# Editing a minibinder against a YkvA family protein

The target was a YkvA family protein from Thermomicrobia.

Target sequence: MARVRNLDYRGFYELLRDDLAGYRGEFDEVVLLAPDYFRLLTNLLEDARVPRQARLQIAAALAYFVAPYDVEPEEVYGPLGYLDDLFVCTHVVRELRAMLPTEVLEAAWEAEFDLEATTDAVYERTKQRLGERAAGALAYVGLS

Starting binder: SEEERRAYMEEVAEAFKGWVAGMSPEIREIMIEAVATMRRNSSPENQELYIEFLDELLFILDPSGGFGEYRARLLQ

The two are predicted to dock like this:
């Protein structure tokens, strides 16, 4: 099936996986998680138990993930370009812990890694790498 | 290369439009508002690119083009 027609989150998920296929380099343990976080957020976005306020934050992270023109001057191209995306995603997931029951989050997480520990580690590593740009990424999508 | 990056970005844009088309009306609106927020916060050069992208998304919502008031609010 062509990805042009009736793409849902799975169509874009496959695009992310193809883009990252075989990447072995700096931060690969982090950037290779991008499809898993994308899938987590898309699962939550459509979950009836998720209130609108949580959906607004989820949508901001997903929009940042898929924005076709998110290139800033001096932006890093290639797999490392997902570090900003992962920072925003994990920021939102950490906020969602206060808004959603744990079982809702865990049900949406399809990876084998522990969600809480992985999210905290990715958040801290991406925040550290982005430095001062971390706050800017949140402001860019209206989450600060 | 820059050419390869542009082709990838176009592919991402098409995938996103297809994804939005499959969403419920409420979720579509929420996603479009998120893109509009990024436009407002982007550089002047990128704002024009986002306007083109937003117009493509609005066409999905209403192919007849009857979104003028909504578009005006998004571009505030």
């Amino acid at each position: 099936m062509a990805r042009v027609r009736n793409l849902d989150y799975r169509g874009f998920y496959e695009l992310l996986r193809d883009d990252l296929a075989g990447y072995r380099g700096e931060f690969d343990e982090v950037v290779l998680l991008a499809p898993d976080y994308f899938r987590l957020l898309t699962n939550l976005l459509e979950d009836a138990r998720v209130p609108r306020q949580a959906r607004l934050q989820i949508a901001a992270a997903l929009a940042y993930f898929v924005a076709p023109y998110d290139v800033e001057p001096e932006e890093v191209y290639g797999p490392l370009g997902y570090l900003d995306d992962l920072f925003v995603c994990t920021h939102v997931v950490r906020e969602l812990r206060a808004m959603l029951p744990t079982e809702v989050l865990e049900a949406a997480w399809e990876a084998e890694f522990d969600l809480e520990a992985t999210t905290d580690a990715v958040y801290e590593r991406t925040k550290q790498r982005l430095g001062e740009r971390a706050a800017g990424a949140l402001a860019y999508v209206g989450l600060s | 290369s820059e050419e390869e990056r542009r082709a990838y970005m176009e592919e991402v844009a098409e995938a996103f439009k297809g994804w939005v088309a499959g969403m419920s009306p409420e979720i579509r609106e929420i996603m479009i508002e998120a893109v509009a927020t990024m436009r407002r916060n982007s550089s002047p050069e990128n704002q024009e690119l986002y306007i083109e992208f937003l117009d493509e998304l609005l066409f999905i919502l209403d192919p007849s083009g009857g979104f003028g008031e909504y578009r005006a609010r998004l571009l505030q």

Every structure and outcome here was predicted, and none was measured.

## 1. R5V/E26L/M31R/V35A

In the starting binder, the first reference, R5 touched target Y77 and E26 formed a salt bridge with target R52. M31 lay against target A59, L62 and A63, while V35 grazed A63.

With these edits, the binder was expected to bind far less tightly, and no reliable complex emerged. Placing arginine's charge on a nonpolar patch was a plausible cause, though it was not tested alone.

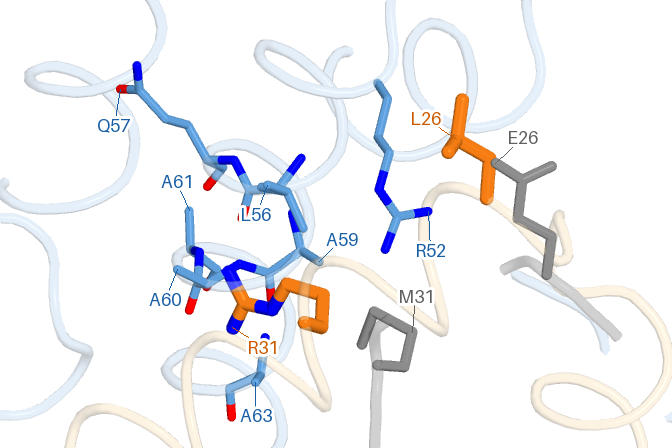
M31R and E26L laid onto the earlier pose near target R52, A59 and A63, with old side chains gray, new ones orange and target residues blue. These views use one predicted model apiece and draw its polar contacts as dashes; only those that persist from model to model count as bonds in the text.

## 2. A34F

Binder A34, on helix 2, rested against target A59. Engineered into the reference, A34F loosened predicted binding.

The ring reached target L56, A59, A60 and V141, but the binder shifted and its W19 lost a backbone hydrogen bond to target L7. Accommodating the ring probably disturbed the fit elsewhere.

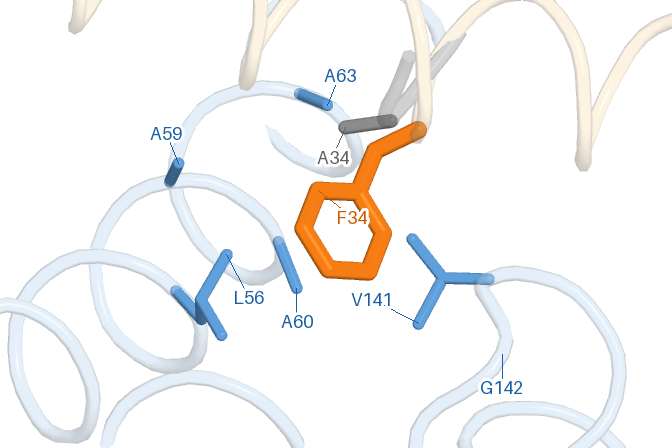
A34F beside target L56, A59, A60 and V141.

## 3. A34L

The same alanine, facing target A59, became leucine. In this variant, the binder's modelled hold was far weaker.

Leucine touched target A59 and A60, and the binder moved again, costing W19 its contacts with target L7, D8 and F38. Since the larger phenylalanine did less harm, shape likely mattered as well as size.

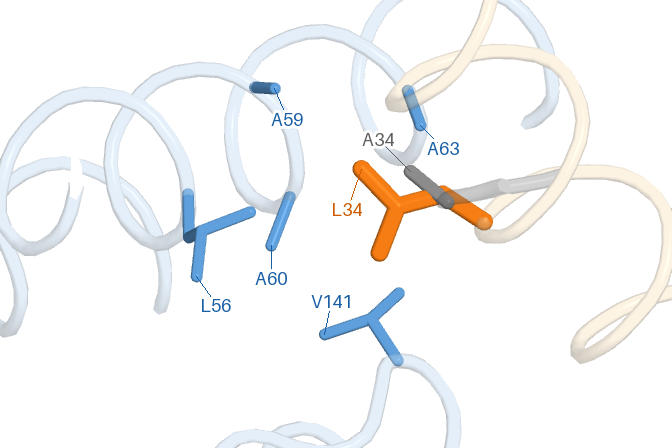
A34L beside target A59 and A60.

## 4. M31E/Y50W

Binder M31 covered target A59, L62 and A63. Y50, on helix 3, hydrogen-bonded to target Y140 and the backbone of Y69. Introduced into the reference, the pair produced a loss in predicted binding.

W50 kept a bond to Y140 and lay along target A67, P68 and Y69, but E31 only skimmed methionine's patch. Trading nonpolar contact for a water-loving carboxylate may explain the loss.

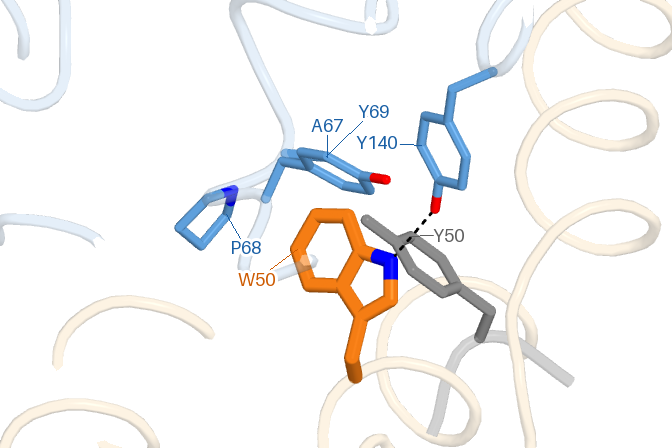
Y50W near target P68, Y69 and Y140, with the old binder laid onto the new pose.

## 5. E11A/E26K/I30P/M38S

Binder E11 and E26 formed salt bridges with target R3 and R52, respectively. I30 touched target R52, R55 and L56, and M38 touched target A63, Y140 and V141. With these edits, the computed association seemed to deteriorate.

A11 and P30 made little contact, K26 sat near the like-charged target R55, and S38 retained only Y140. Charge repulsion, lost packing and proline's tendency to disrupt helices could all have contributed.

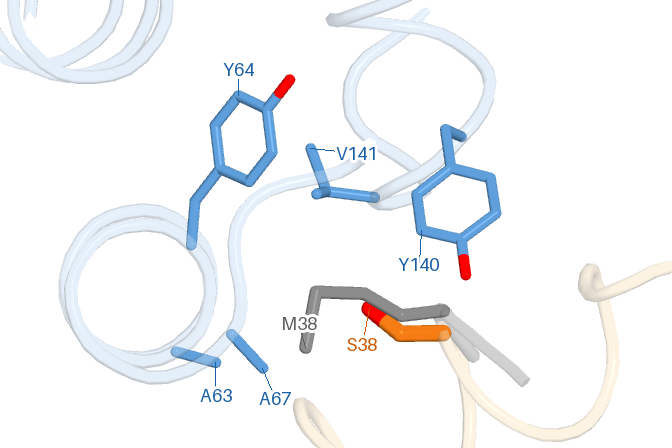
M38S among target A63, Y140 and V141.

## 6. M9Y/A15I

On binder helix 1, M9 touched target V71, while A15 hardly reached target L7 and F12. With M9Y/A15I, the binder was expected to bind more tightly, and this variant became the reference.

In a shifted pose, I15 nestled against target V4, F12 and V66, whereas Y9 had no consistent partner. Isoleucine probably filled nonpolar space that alanine had left open, although the edits were not separated.

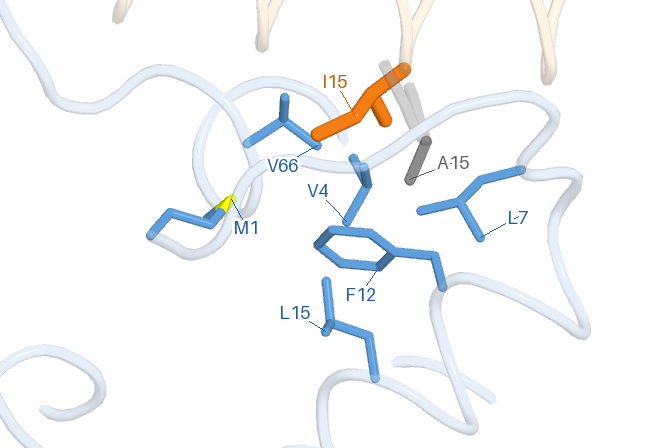
A15I among target V4, F12 and V66.

## 7. V12W/I30R

Binder V12 touched target V66, and I30 lay against target R52, R55 and L56. Engineered into the reference, these edits greatly loosened predicted binding.

W12 reached target F12, L15 and V66, while R30 touched target L56 and A59 in a shifted pose. A positive charge may have been unwelcome near the target's arginines, or the bulky tryptophan may have displaced helix 1.

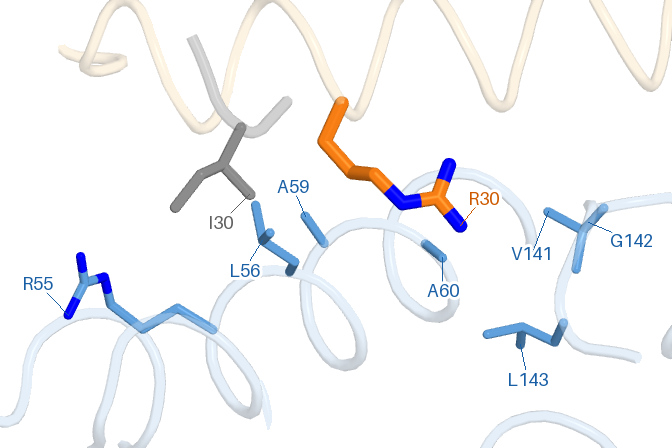
I30R near target R55, L56 and A59.

## 8. R5A/A34V

Binder R5 had no lasting contact in this reference, and A34 still faced target A59. In the R5A/A34V variant, the modelled hold was essentially unchanged, so neither edit was kept.

The pose shifted, with A5 touching target P73 and V34 touching target A59 and A60. Compact valine seemed tolerable where leucine and phenylalanine had not been, unless R5A masked a cost.

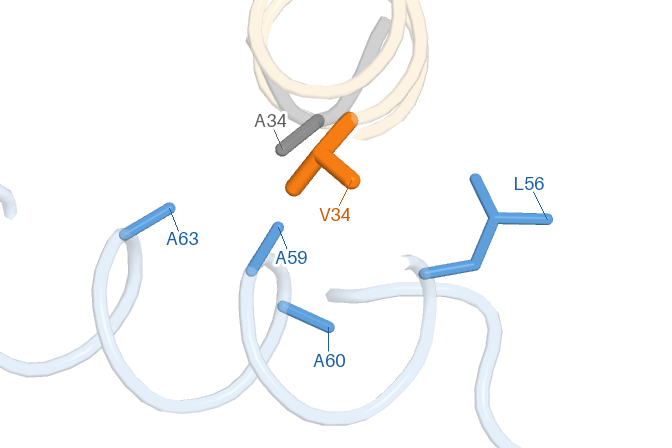
A34V facing target A59 and A60.

## 9. F16Y/E29V/I30A/A34S

Binder F16 touched target A63 and V66, I30 and A34 lined the target stretch from R52 to A59, and E29 had no regular partner. Introduced into the reference, the edits produced a large loss in predicted binding.

S34 hydrogen-bonded to the backbone of target A60, but Y16 kept only V66 and A30 scarcely reached the target. The new bond probably could not repay the lost nonpolar packing.

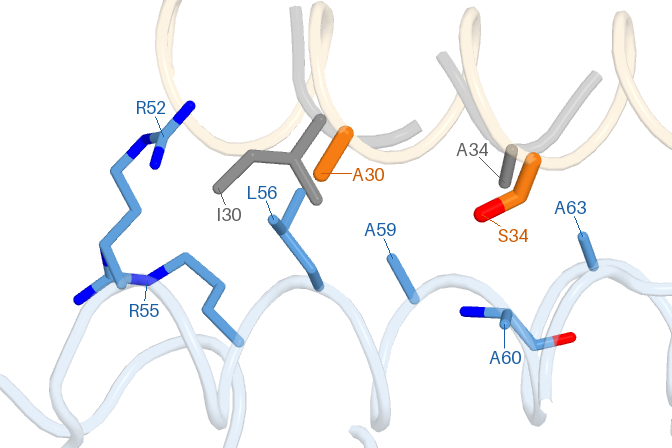
A34S and I30A near target L56, A59 and A60.

## 10. R5F/I30Q/E33W/A34Q

Binder I30 and A34 lined that same stretch, E33 formed a salt bridge with target R52, and R5 was unengaged. With these edits, the computed association seemed to deteriorate sharply.

F5 found target Y77, Q30 kept only target L56, Q34 touched target A59 and A60, and W33 had no stable partner. Polar glutamines on a nonpolar surface and the missing salt bridge were both plausible causes.

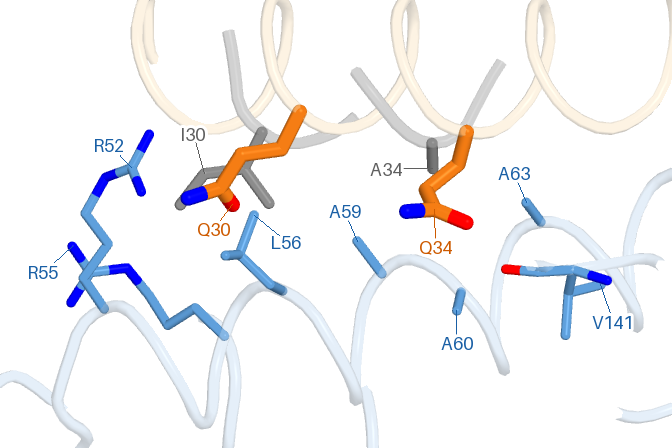
I30Q and A34Q near target R52, L56, A59 and A60.

## 11. Y9E/F16I/W19R/E29G

Binder W19 sat among target D8, Y9, F12, F38, L62 and V66, with F16 nearby on target A63 and V66. The binder's own Y9 and E29 lacked steady partners. In this variant, the predicted hold was far weaker.

The binder could not be placed reliably. Replacing tryptophan with charged arginine in a largely hydrophobic pocket was the likeliest cause, though the other edits may have contributed.

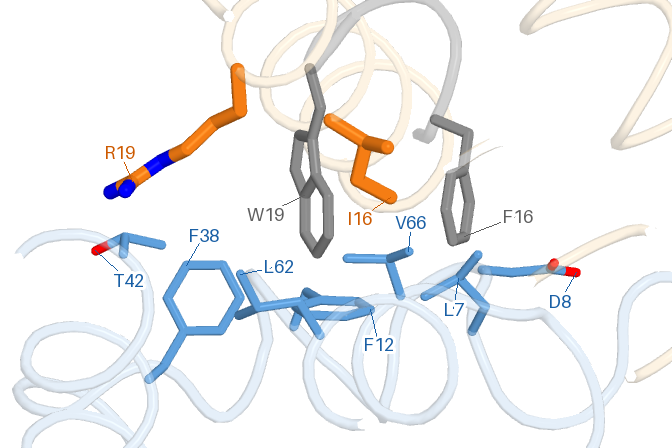
W19R and F16I with target F12, F38, L62 and V66.

## 12. E11K

Binder E11, on helix 1, touched target M1 and V4. Introduced into the reference, E11K produced a gain in predicted binding and was carried forward.

K11 lay against target L15, and the pose shifted so that binder V12 met target F12 and binder I15 met target G11 and L15. Lysine formed no salt bridge, so the benefit may have come from its long nonpolar stem and the reseated helix.

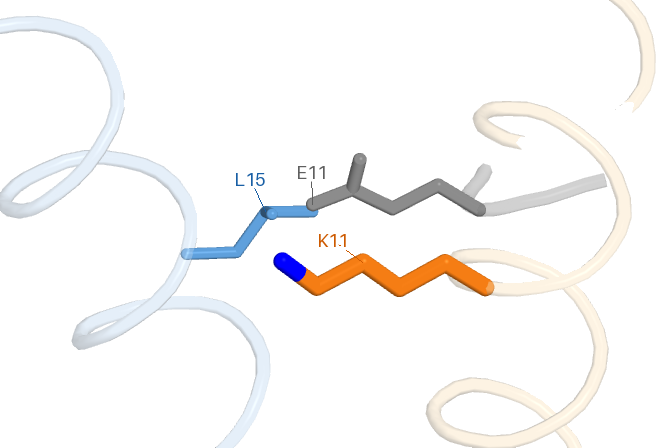
E11K beside target L15, with the old binder laid onto the new pose.

## 13. V12I

Binder V12 now rested on target F12. With V12I, the computed association seemed to hold, and the reference stayed as it was.

Isoleucine touched the same ring, and its extra carbon apparently added little.

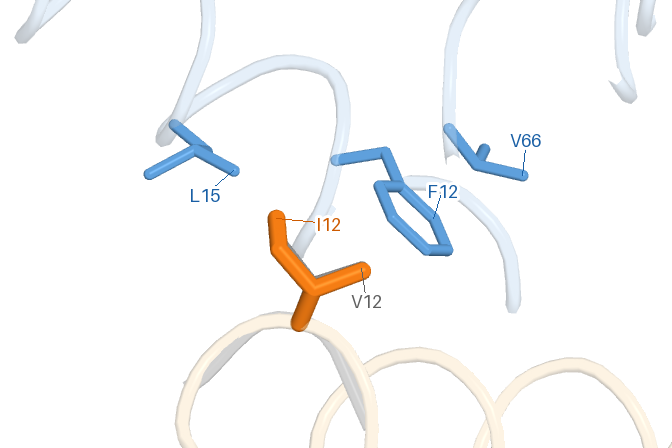
V12I near target F12, L15 and V66.

## 14. E26D

Binder E26, on helix 2, formed a salt bridge with target R55. With E26D, the binder was expected to bind about as tightly, and the edit was not kept.

The shorter aspartate lost the bridge, while binder M31 gained contact with target A63. The bridge was probably worth little, as is common where water competes for charges.

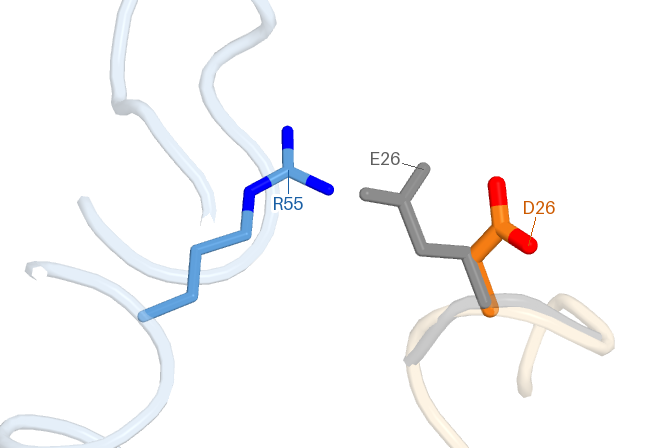
E26D beside target R55.

## 15. L54F

Binder L54, on helix 3, only brushed target A67 and Y140. Engineered into the reference, L54F loosened predicted binding.

F54 settled against A67, but binder Y50 lost its hydrogen bond to that residue's backbone and its packing against both A67 and Y140. The new ring seemed to crowd out a more useful neighbor.

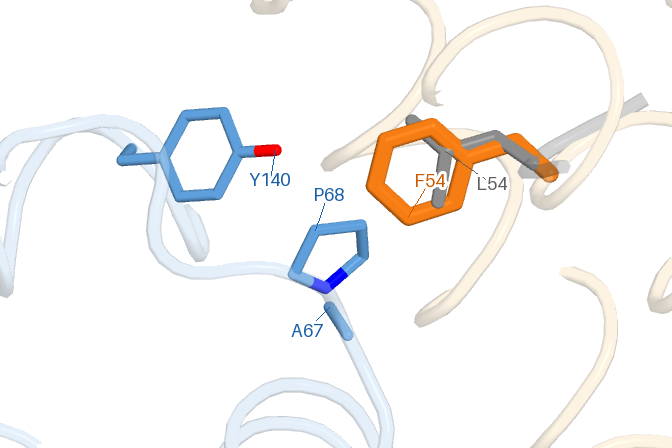
L54F near target A67, P68 and Y140.

## 16. E26D/E33K

Binder E26 paired with target R55, while E33 now only grazed target R52 and L56. In this variant, the modelled hold was about the same, and the reference stood.

D26 lost the bridge and K33 approached the like-charged R52, but binder E29 formed its own salt bridge with R52. The charges here seemed able to swap partners at little cost.

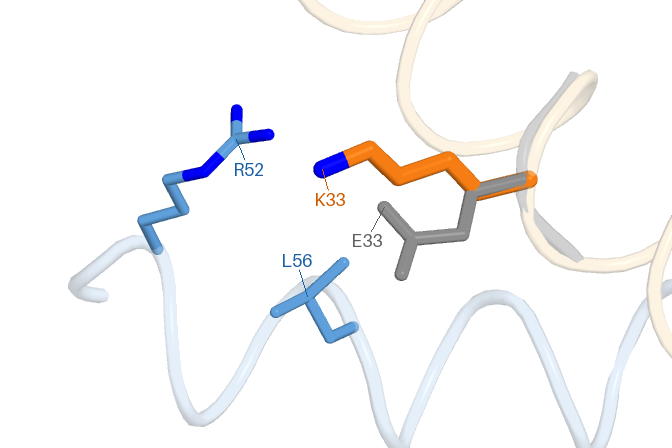
E33K near target R52 and L56.

## 17. I30E/M38S/L54I/L57Y

Binder I30 touched target R52, R55 and L56, and M38 sat among target A63, Y64, Y140 and V141. L54 and L57 made glancing contacts around target A67. Introduced into the reference, the edits produced a large loss in predicted binding.

No dependable pose emerged to explain it. Removing two well-packed hydrophobic side chains from helix 2 was a likely cause.

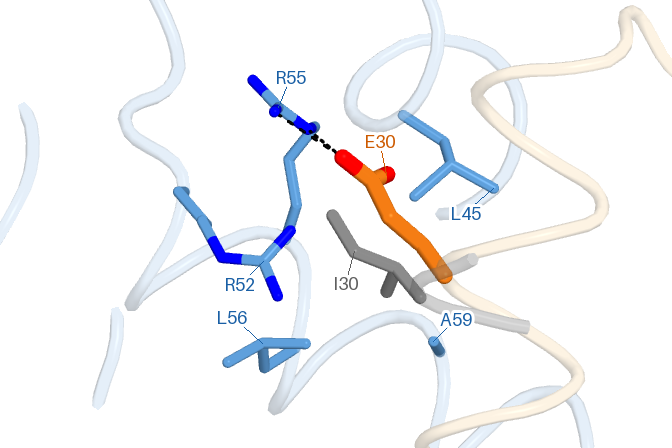
I30E with target R52, R55 and L56.

## 18. V12I/N46A/Q47S/R71I

Binder V12 touched target F12, and the loop residue Q47 touched target Y69. Neither N46 in that loop nor R71 on helix 4 had a consistent partner. With these edits, the computed association seemed to improve, and all were kept.

I12 reached target F12 and L15, A46 and S47 skimmed the target loop around D70, and I71 stayed unengaged. Binder M38 and S43 gained backbone hydrogen bonds to target Y140 and Y69, respectively. Because V12I alone had been neutral, the other edits probably contributed, perhaps by letting the binder's loop settle closer.

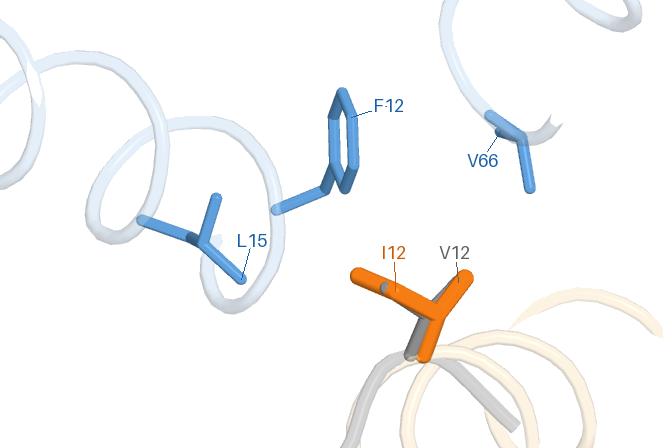
V12I beside target F12, L15 and V66.

## What the predictions favor

The best design was variant 18, carrying M9Y/E11K/V12I/A15I/N46A/Q47S/R71I. It was predicted to bind far better than the starting binder, with a confidently modelled interface.

Final binder: SEEERRAYYEKIAEIFKGWVAGMSPEIREIMIEAVATMRRNSSPEASELYIEFLDELLFILDPSGGFGEYIARLLQ

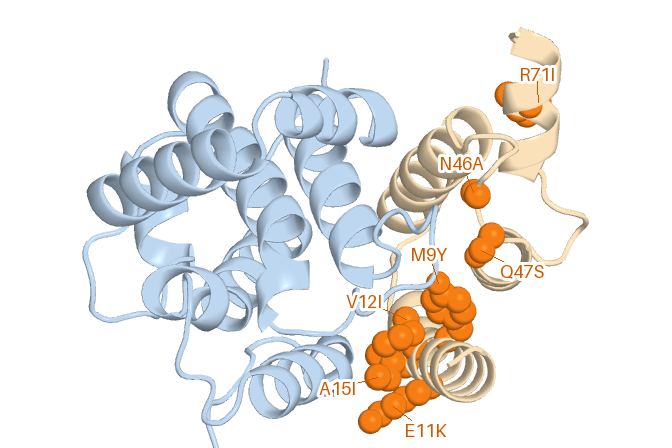
The final complex, with the target pale blue, the binder pale orange and side chains that differ from the start as orange spheres.

On binder helix 1, the predictions favored tryptophan at 19 among target Y9, F12, F38 and V66, branched nonpolar residues at 12 and 15 against target F12, and lysine at 11 beside target L15.

On helix 2, they favored hydrophobic I30, M31 and M38, with a small residue at 34 facing target A59. Every variant replacing I30, M31 or M38 fared worse, though always alongside other edits. Beyond that helix, the preferred design had small loop residues at 46 and 47, and tyrosine at 50 hydrogen-bonding to target Y140 and the backbone of A67.

The predictions argued against leucine or phenylalanine at binder position 34, phenylalanine at 54 crowding Y50, and charged or polar replacements for the hydrophobic anchors. Charged positions 26 and 33 looked more forgiving, suggesting that this target rewards well-fitted nonpolar contact more than any single salt bridge.